Mutating a minibinder against a class Ib ribonucleotide reductase

The target, from the alpha subunit of the aerobic class Ib ribonucleotide reductase of Lactobacillales: MSATKDYFVLNNMVNIPIDGEIPLYYDREALTDYLKNEIEPHTMHFSSLKERLQYLIREDYVDEEVVGLYHGESGEIDSNFLEDLYQKIKEHDFAFKSFMGAYKFYNQYALKTDDSKTYLESFEDRVFLNALYLGNGDQNLATKIAEEMITQRYQPATPHS

The starting binder, 63 residues long: GEEEIEEEIERLREKIKFLRRLLRLAEAEAKKFSEKNREKVREFIEFSLEQLIEALKELEERQ

Predicted structure:
């Protein structure tokens, strides 16, 4: 219980706005410690997207009908599309920019087991599911939605010297 | 510089507009989702919008 405490202590000391920005000293250390020690040990892991979706459907965390909207010409689930979309999302290498961003996501928005003790998704996983739900079976629309959601965070366009 | 800030502001405004349309789409498709999953989709869009609006305000104050 050190890095999270150190984050709050240190940022209390240095959170004086400069030109409307709040300095984020030691934020990376708190974020890394949080993800490694508070989130990862309590996250359910799956060996494949297929196994993940089967579990989530079986345990009634995800609507099977929505996943089934993404099918080929014969009505079978389009596994290649689902795997391709999932990989496209992962290829953005999403990382939370701040400890508070990660903290809010996992405490308020991430899917958890009914007892709230086990996390069932990362941010990328939530983007994937939301894209499928909102795309309503339209592969191009689902892909566009995923791209917009995975890139939603502000980043400086160019570091300048 | 100033031009890069203006380009980023424009990009954020377009993304906010897109997410607002997604929120309306999510409400229109209510019958296809379980109540629980409908709420999760809506909440994540709203979370995303709040963050983008705050980022936009911060950038606009730098102009």
């Amino acid at each position: 219980m050190s890095a999270t405490k150190d984050y709050f202590v240190l940022n209390n000391m240095v959170n004086i706005p400069i030109d409307g920005e709040i300095p984020l000293y030691y934020d990376r250390e708190a974020l890394t410690d949080y993800l490694k020690n508070e989130i990862e040990p309590h996250t359910m892991h799956f060996s494949s997207l297929k196994e993940r979706l089967q579990y989530l459907i079986r345990e009634d965390y995800v609507d099977e009908e929505v996943v089934g909207l993404y099918h080929g010409e014969s009505g079978e689930i389009d596994s290649n599309f689902l795997e391709d979309l999932y990989q496209k999302i992962k290829e953005h290498d999403f990382a939370f920019k701040s400890f508070m961003g990660a903290y809010k996501f996992y405490n308020q928005y991430a899917l958890k087991t009914d007892d709230s003790k086990t996390y069932l998704e990362s941010f990328e996983d939530r983007v994937f599911l939301n894209a499928l739900y909102l795309g309503n079976g339209d592969q191009n629309l689902a892909t566009k939605i995923a791209e917009e959601m995975i890139t939603q965070r502000y980043q400086p366009a160019t570091p300048h010297s | 510089g100033e031009e890069e800030i203006e380009e980023e502001i424009e990009r954020l405004r377009e993304k906010i507009k897109f997410l607002r349309r997604l929120l309306r789409l999510a409400e229109a498709e209510a019958k296809k989702f379980s109540e629980k999953n409908r709420e999760k989709v809506r909440e994540f869009i709203e979370f995303s919008l709040e963050q983008l609006i705050e980022a936009l305000k911060e950038l606009e104050e730098r102009q």

The binder's two helices and connecting loop cover a site that mixes hydrophobic target residues, including F105, Y109, F123, Y133, L134 and M149, with polar ones such as D63, N136, E148 and Q152. All structures and binding changes here come from a computational model's assessment of each variant, not from measurement. Each candidate is made from the current lead, initially the starting binder, and compared with it.

Problem 1. What does E to W at position 43, in the second helix, do?

Solution. Predicted affinity falls. Tryptophan rests against target Y109 just as glutamate does, while the binder's F44 loses contact with target F105. The bulky ring may disturb its neighbour.

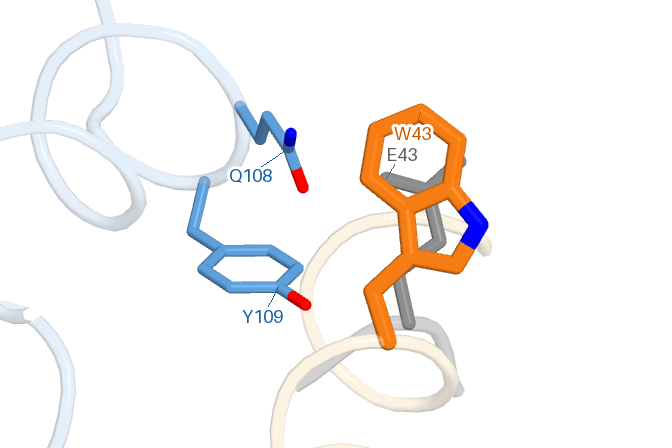
E to W at position 43 near target Q108 and Y109, with the old side chain gray, the new one orange and target residues blue. In every panel, a dashed line is a polar contact in that particular model; the text counts only contacts that most of the models share.

Problem 2. How does L to Y at position 52, further along that helix, fare?

Solution. Predicted binding is about the same, so leucine stays. Either side chain lies against target Q152. Elsewhere the binder gains contacts with target L134 and N136 and loses one with K144, to no clear net effect.

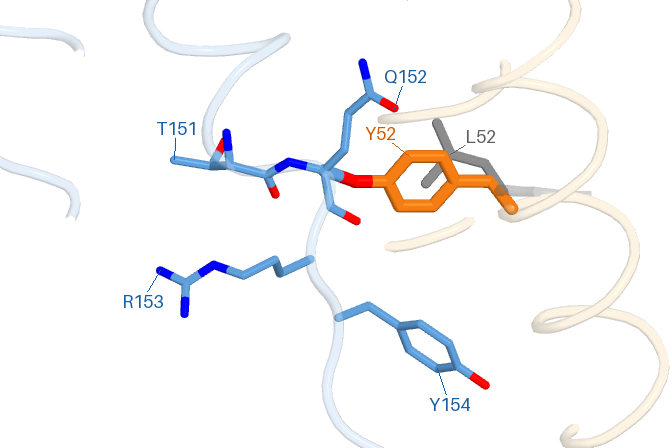
L to Y at position 52, with target Q152 and Y154.

Problem 3. What follows from F to Q at position 47, in the second helix?

Solution. The calculation disfavors it. Phenylalanine touches target K104 and Y109. Glutamine hydrogen-bonds to Y109 but gives up K104, and binder F44 loses target F105. The new bond apparently cannot replace the ring's packing.

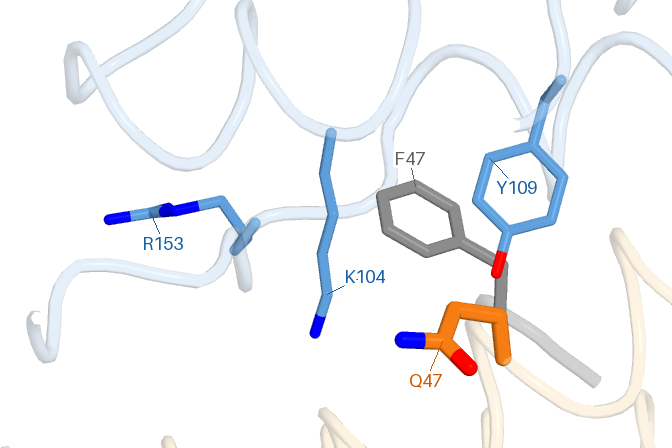
F to Q at position 47, with target K104 and Y109.

Problem 4. What about F to W at position 44, in the second helix?

Solution. This candidate is predicted to bind worse. Phenylalanine sits among target F105, F123, R126, V127, N130 and M149. Tryptophan keeps all but F105, suggesting a pocket better shaped for the smaller ring.

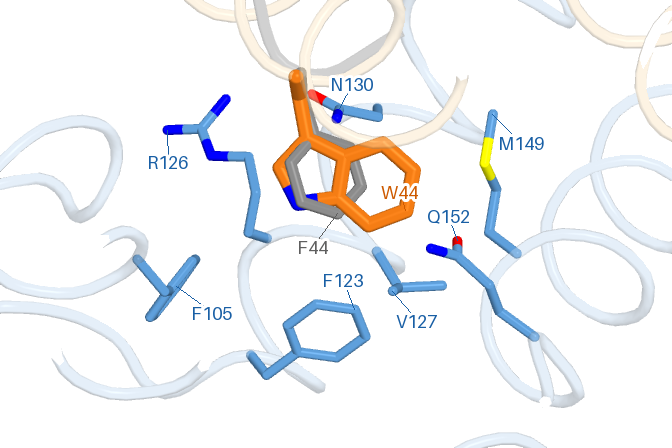
F to W at position 44, with target F105, F123 and M149.

Problem 5. What happens with S to Y at position 34, in the connecting loop?

Solution. Predicted affinity falls sharply. Serine hydrogen-bonds to target D63 through both backbone and side chain. With tyrosine the model finds no reliable placement for the binder, so new contacts cannot be read. A large ring probably cannot reproduce that close polar fit.

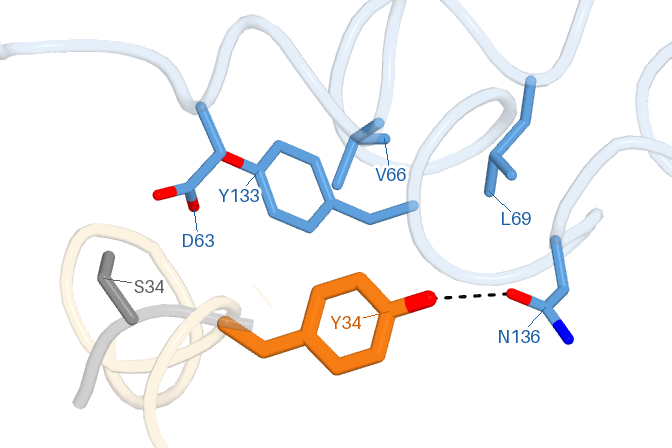
S to Y at position 34, with target D63, V66 and Y133.

Problem 6. How does F to H at position 47 compare?

Solution. It is disfavored by the calculation. Histidine touches target Y109 and hydrogen-bonds to it but misses K104, and binder K32 loses its bond to target N136. A smaller, more polar ring seems to cover this surface less well.

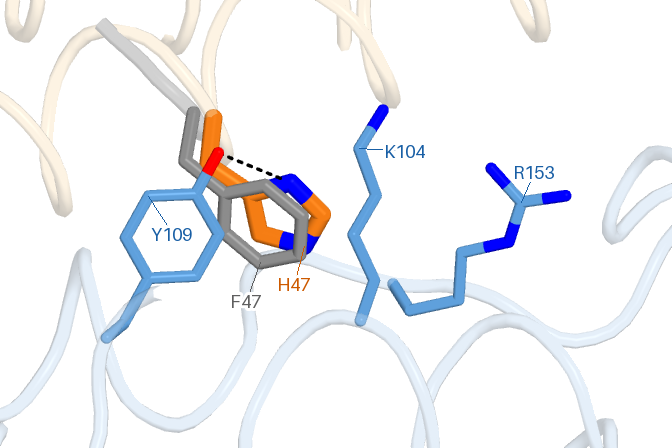
F to H at position 47, with target K104 and Y109.

Problem 7. What does K to N at position 15, in the first helix, do?

Solution. The candidate is predicted to bind worse. Lysine forms a salt bridge with target E148, hydrogen-bonds to T151 and to the backbone of both, and touches Q152. Asparagine only grazes E148, and binder S48 loses its bond to target Q152. Length and positive charge both likely matter.

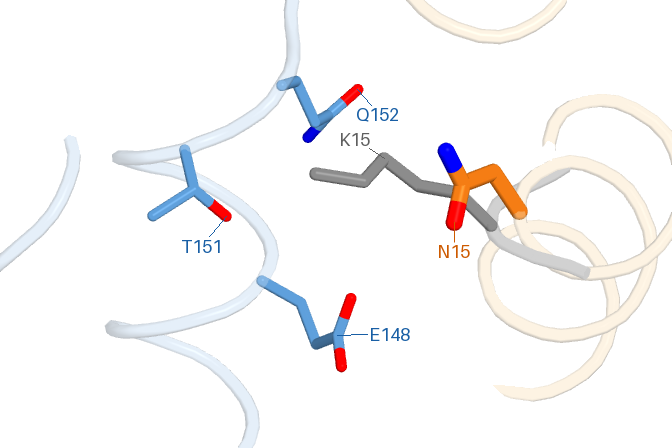
K to N at position 15, with target E148, T151 and Q152.

Problem 8. What comes of F to E at position 44?

Solution. The calculation strongly disfavors it. No trustworthy bound arrangement emerges to compare with the phenylalanine's extensive packing. Burying a negative charge in a largely hydrophobic pocket is the probable cost.

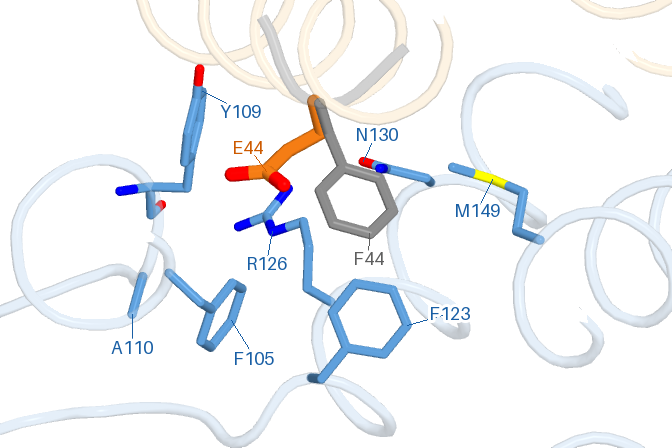
F to E at position 44, with target F105, F123 and R126.

Problem 9. How does F to L at position 33, in the loop, fare?

Solution. Predicted affinity drops. Both side chains meet target V66 and Y133, and binder K15 even adds packing against target E148. The contacts do not explain this result.

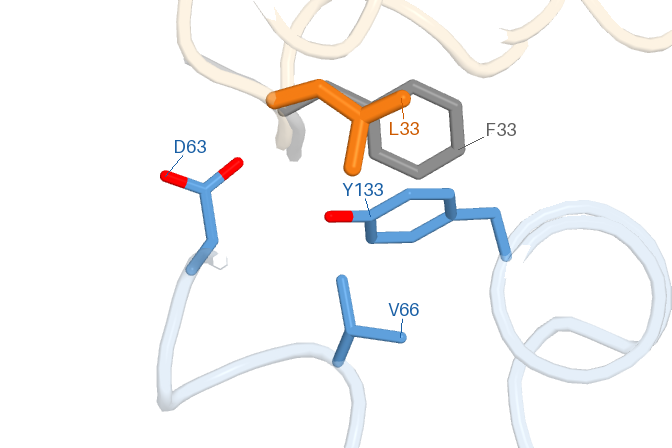
F to L at position 33, with target V66 and Y133.

Problem 10. What about F to V at position 47?

Solution. Worse binding is predicted. Valine keeps target Y109 but, like glutamine and histidine, loses K104. Hydrophobicity without reach appears insufficient.

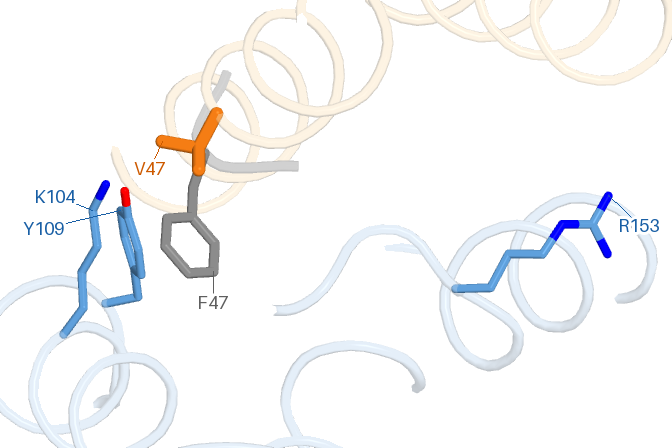
F to V at position 47, with target K104 and Y109.

Problem 11. What follows from E to R at position 29, late in the first helix?

Solution. Predicted affinity rises, and this candidate becomes the current lead. Glutamate only brushes target N136, whereas arginine lies against it and hydrogen-bonds to the backbone of L134. Binder L25 also gains contact with target L134. Arginine's length and its ability to donate a hydrogen bond to a backbone carbonyl plausibly explain the gain.

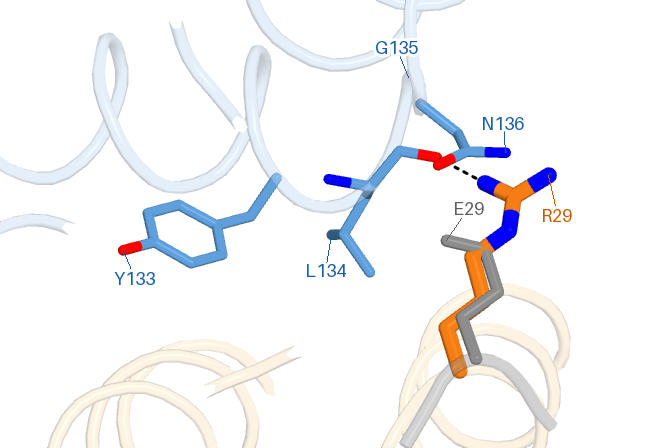
E to R at position 29, with target L134 and N136.

Problem 12. With binder R29 in place, what does G to S at position 1, the amino terminus, do?

Solution. Predicted binding is essentially unchanged, and the mutation is not kept. Glycine hardly reaches target P159 and serine makes no lasting contact, so this end seems to contribute little.

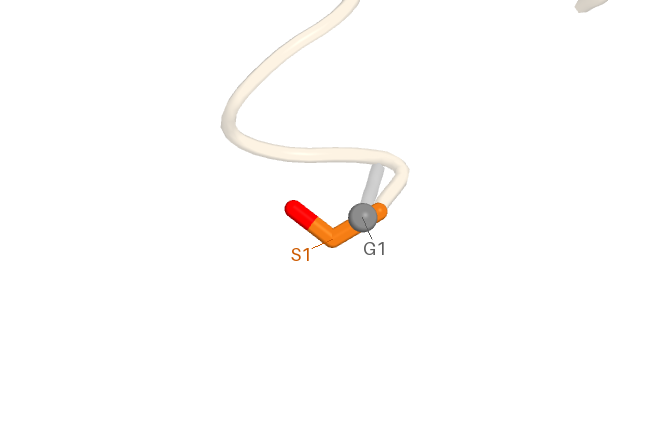
G to S at position 1, with the old binder laid onto the new pose.

Problem 13. How does E to D at position 4, early in the first helix, compare?

Solution. The calculation has no clear preference, so glutamate stays. Its marginal contact with target P159 disappears with the shorter aspartate, while binder A55 picks up target Y154. This position also looks peripheral.

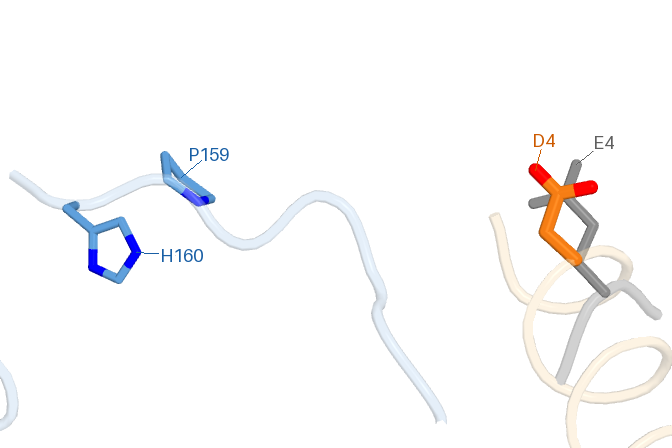
E to D at position 4, with target P159 and H160.

Problem 14. What does K to N at position 15 do in the current lead, which carries R29?

Solution. Predicted affinity falls here too. Asparagine leans on target R153 but forfeits the salt bridge to E148 and the hydrogen bonds to E148 and T151. Among other shifts, binder N37 loses its bonds to target Y61 and Y133. Added packing around the loop apparently does not compensate.

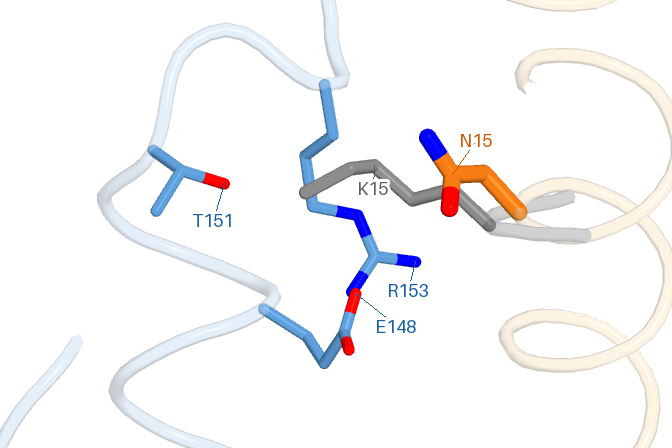
K to N at position 15, with target E148, T151 and R153.

Problem 15. What happens with S to L at position 48, in the second helix?

Solution. The candidate is predicted to bind better and becomes the current lead. In the preceding lead, serine only skims target M149 and Q152. Leucine settles against both and reaches F123. One helical turn from binder F44, it probably extends the same hydrophobic cluster.

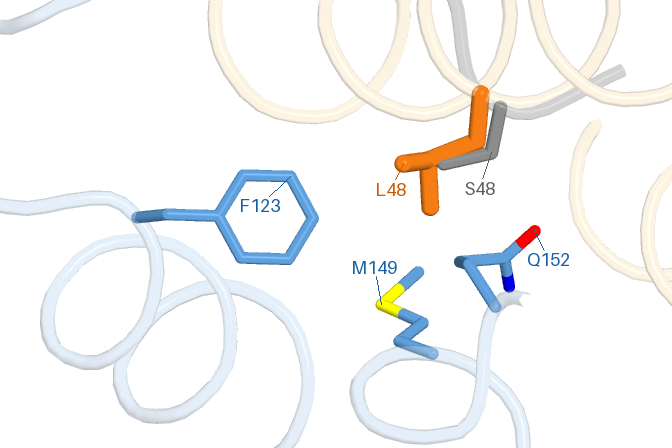
S to L at position 48, with target F123, M149 and Q152.

Problem 16. With binder R29 and L48 in place, how does F to Y at position 47 fare?

Solution. Predicted affinity holds about level, and phenylalanine stays. Tyrosine preserves contact with target K104, F105 and Y109, adds F123, and hydrogen-bonds to the backbone of G101. Keeping the six-membered ring may be why it is tolerated, though the extra contacts bring no clear benefit.

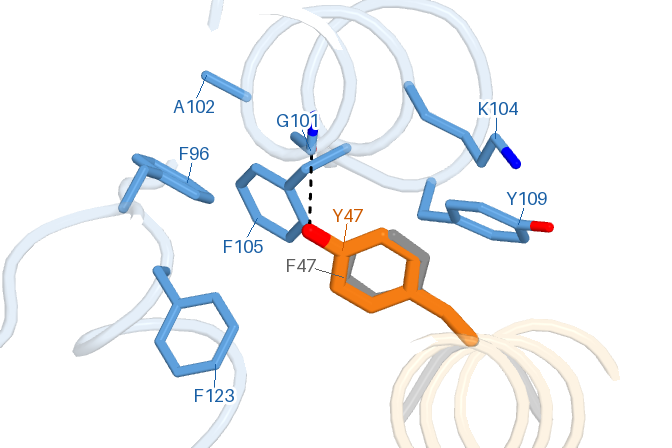
F to Y at position 47, with target G101, K104, F105 and Y109.

The best design overall combines E to R at position 29 with S to L at position 48, and is predicted to bind far better than the start.

Its sequence: GEEEIEEEIERLREKIKFLRRLLRLAEARAKKFSEKNREKVREFIEFLLEQLIEALKELEERQ

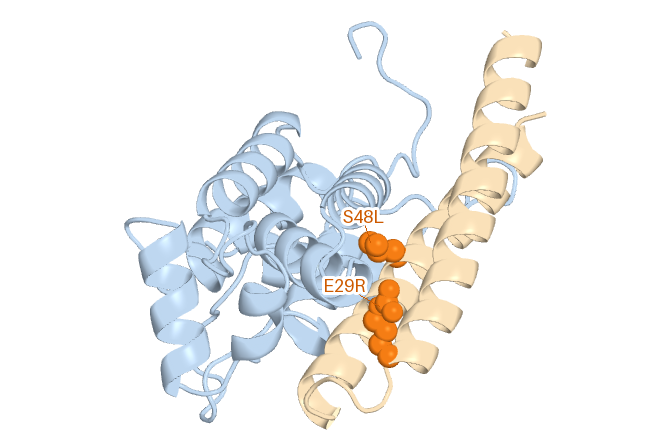
The whole final complex, with the target pale blue, the binder pale orange and the side chains that differ from the start as orange spheres.

Against this target, the predictions favor a hydrophobic centre on the binder's second helix: phenylalanine at 44 in the pocket around target F123 and M149, leucine at 48 beside it, and phenylalanine or tyrosine at 47 spanning target K104 and Y109. Around that centre they favor lysine at 15 for target E148, arginine at 29 for the backbone of target L134, phenylalanine at 33 against target V66 and Y133, and serine at 34 for target D63.

They disfavor tryptophan at binder positions 43 and 44, smaller side chains at 33 and 47, a short neutral residue at 15 and, most strongly, a negative charge at 44 or a bulky ring at 34. The mutations tried at 1, 4 and 52 make little predicted difference.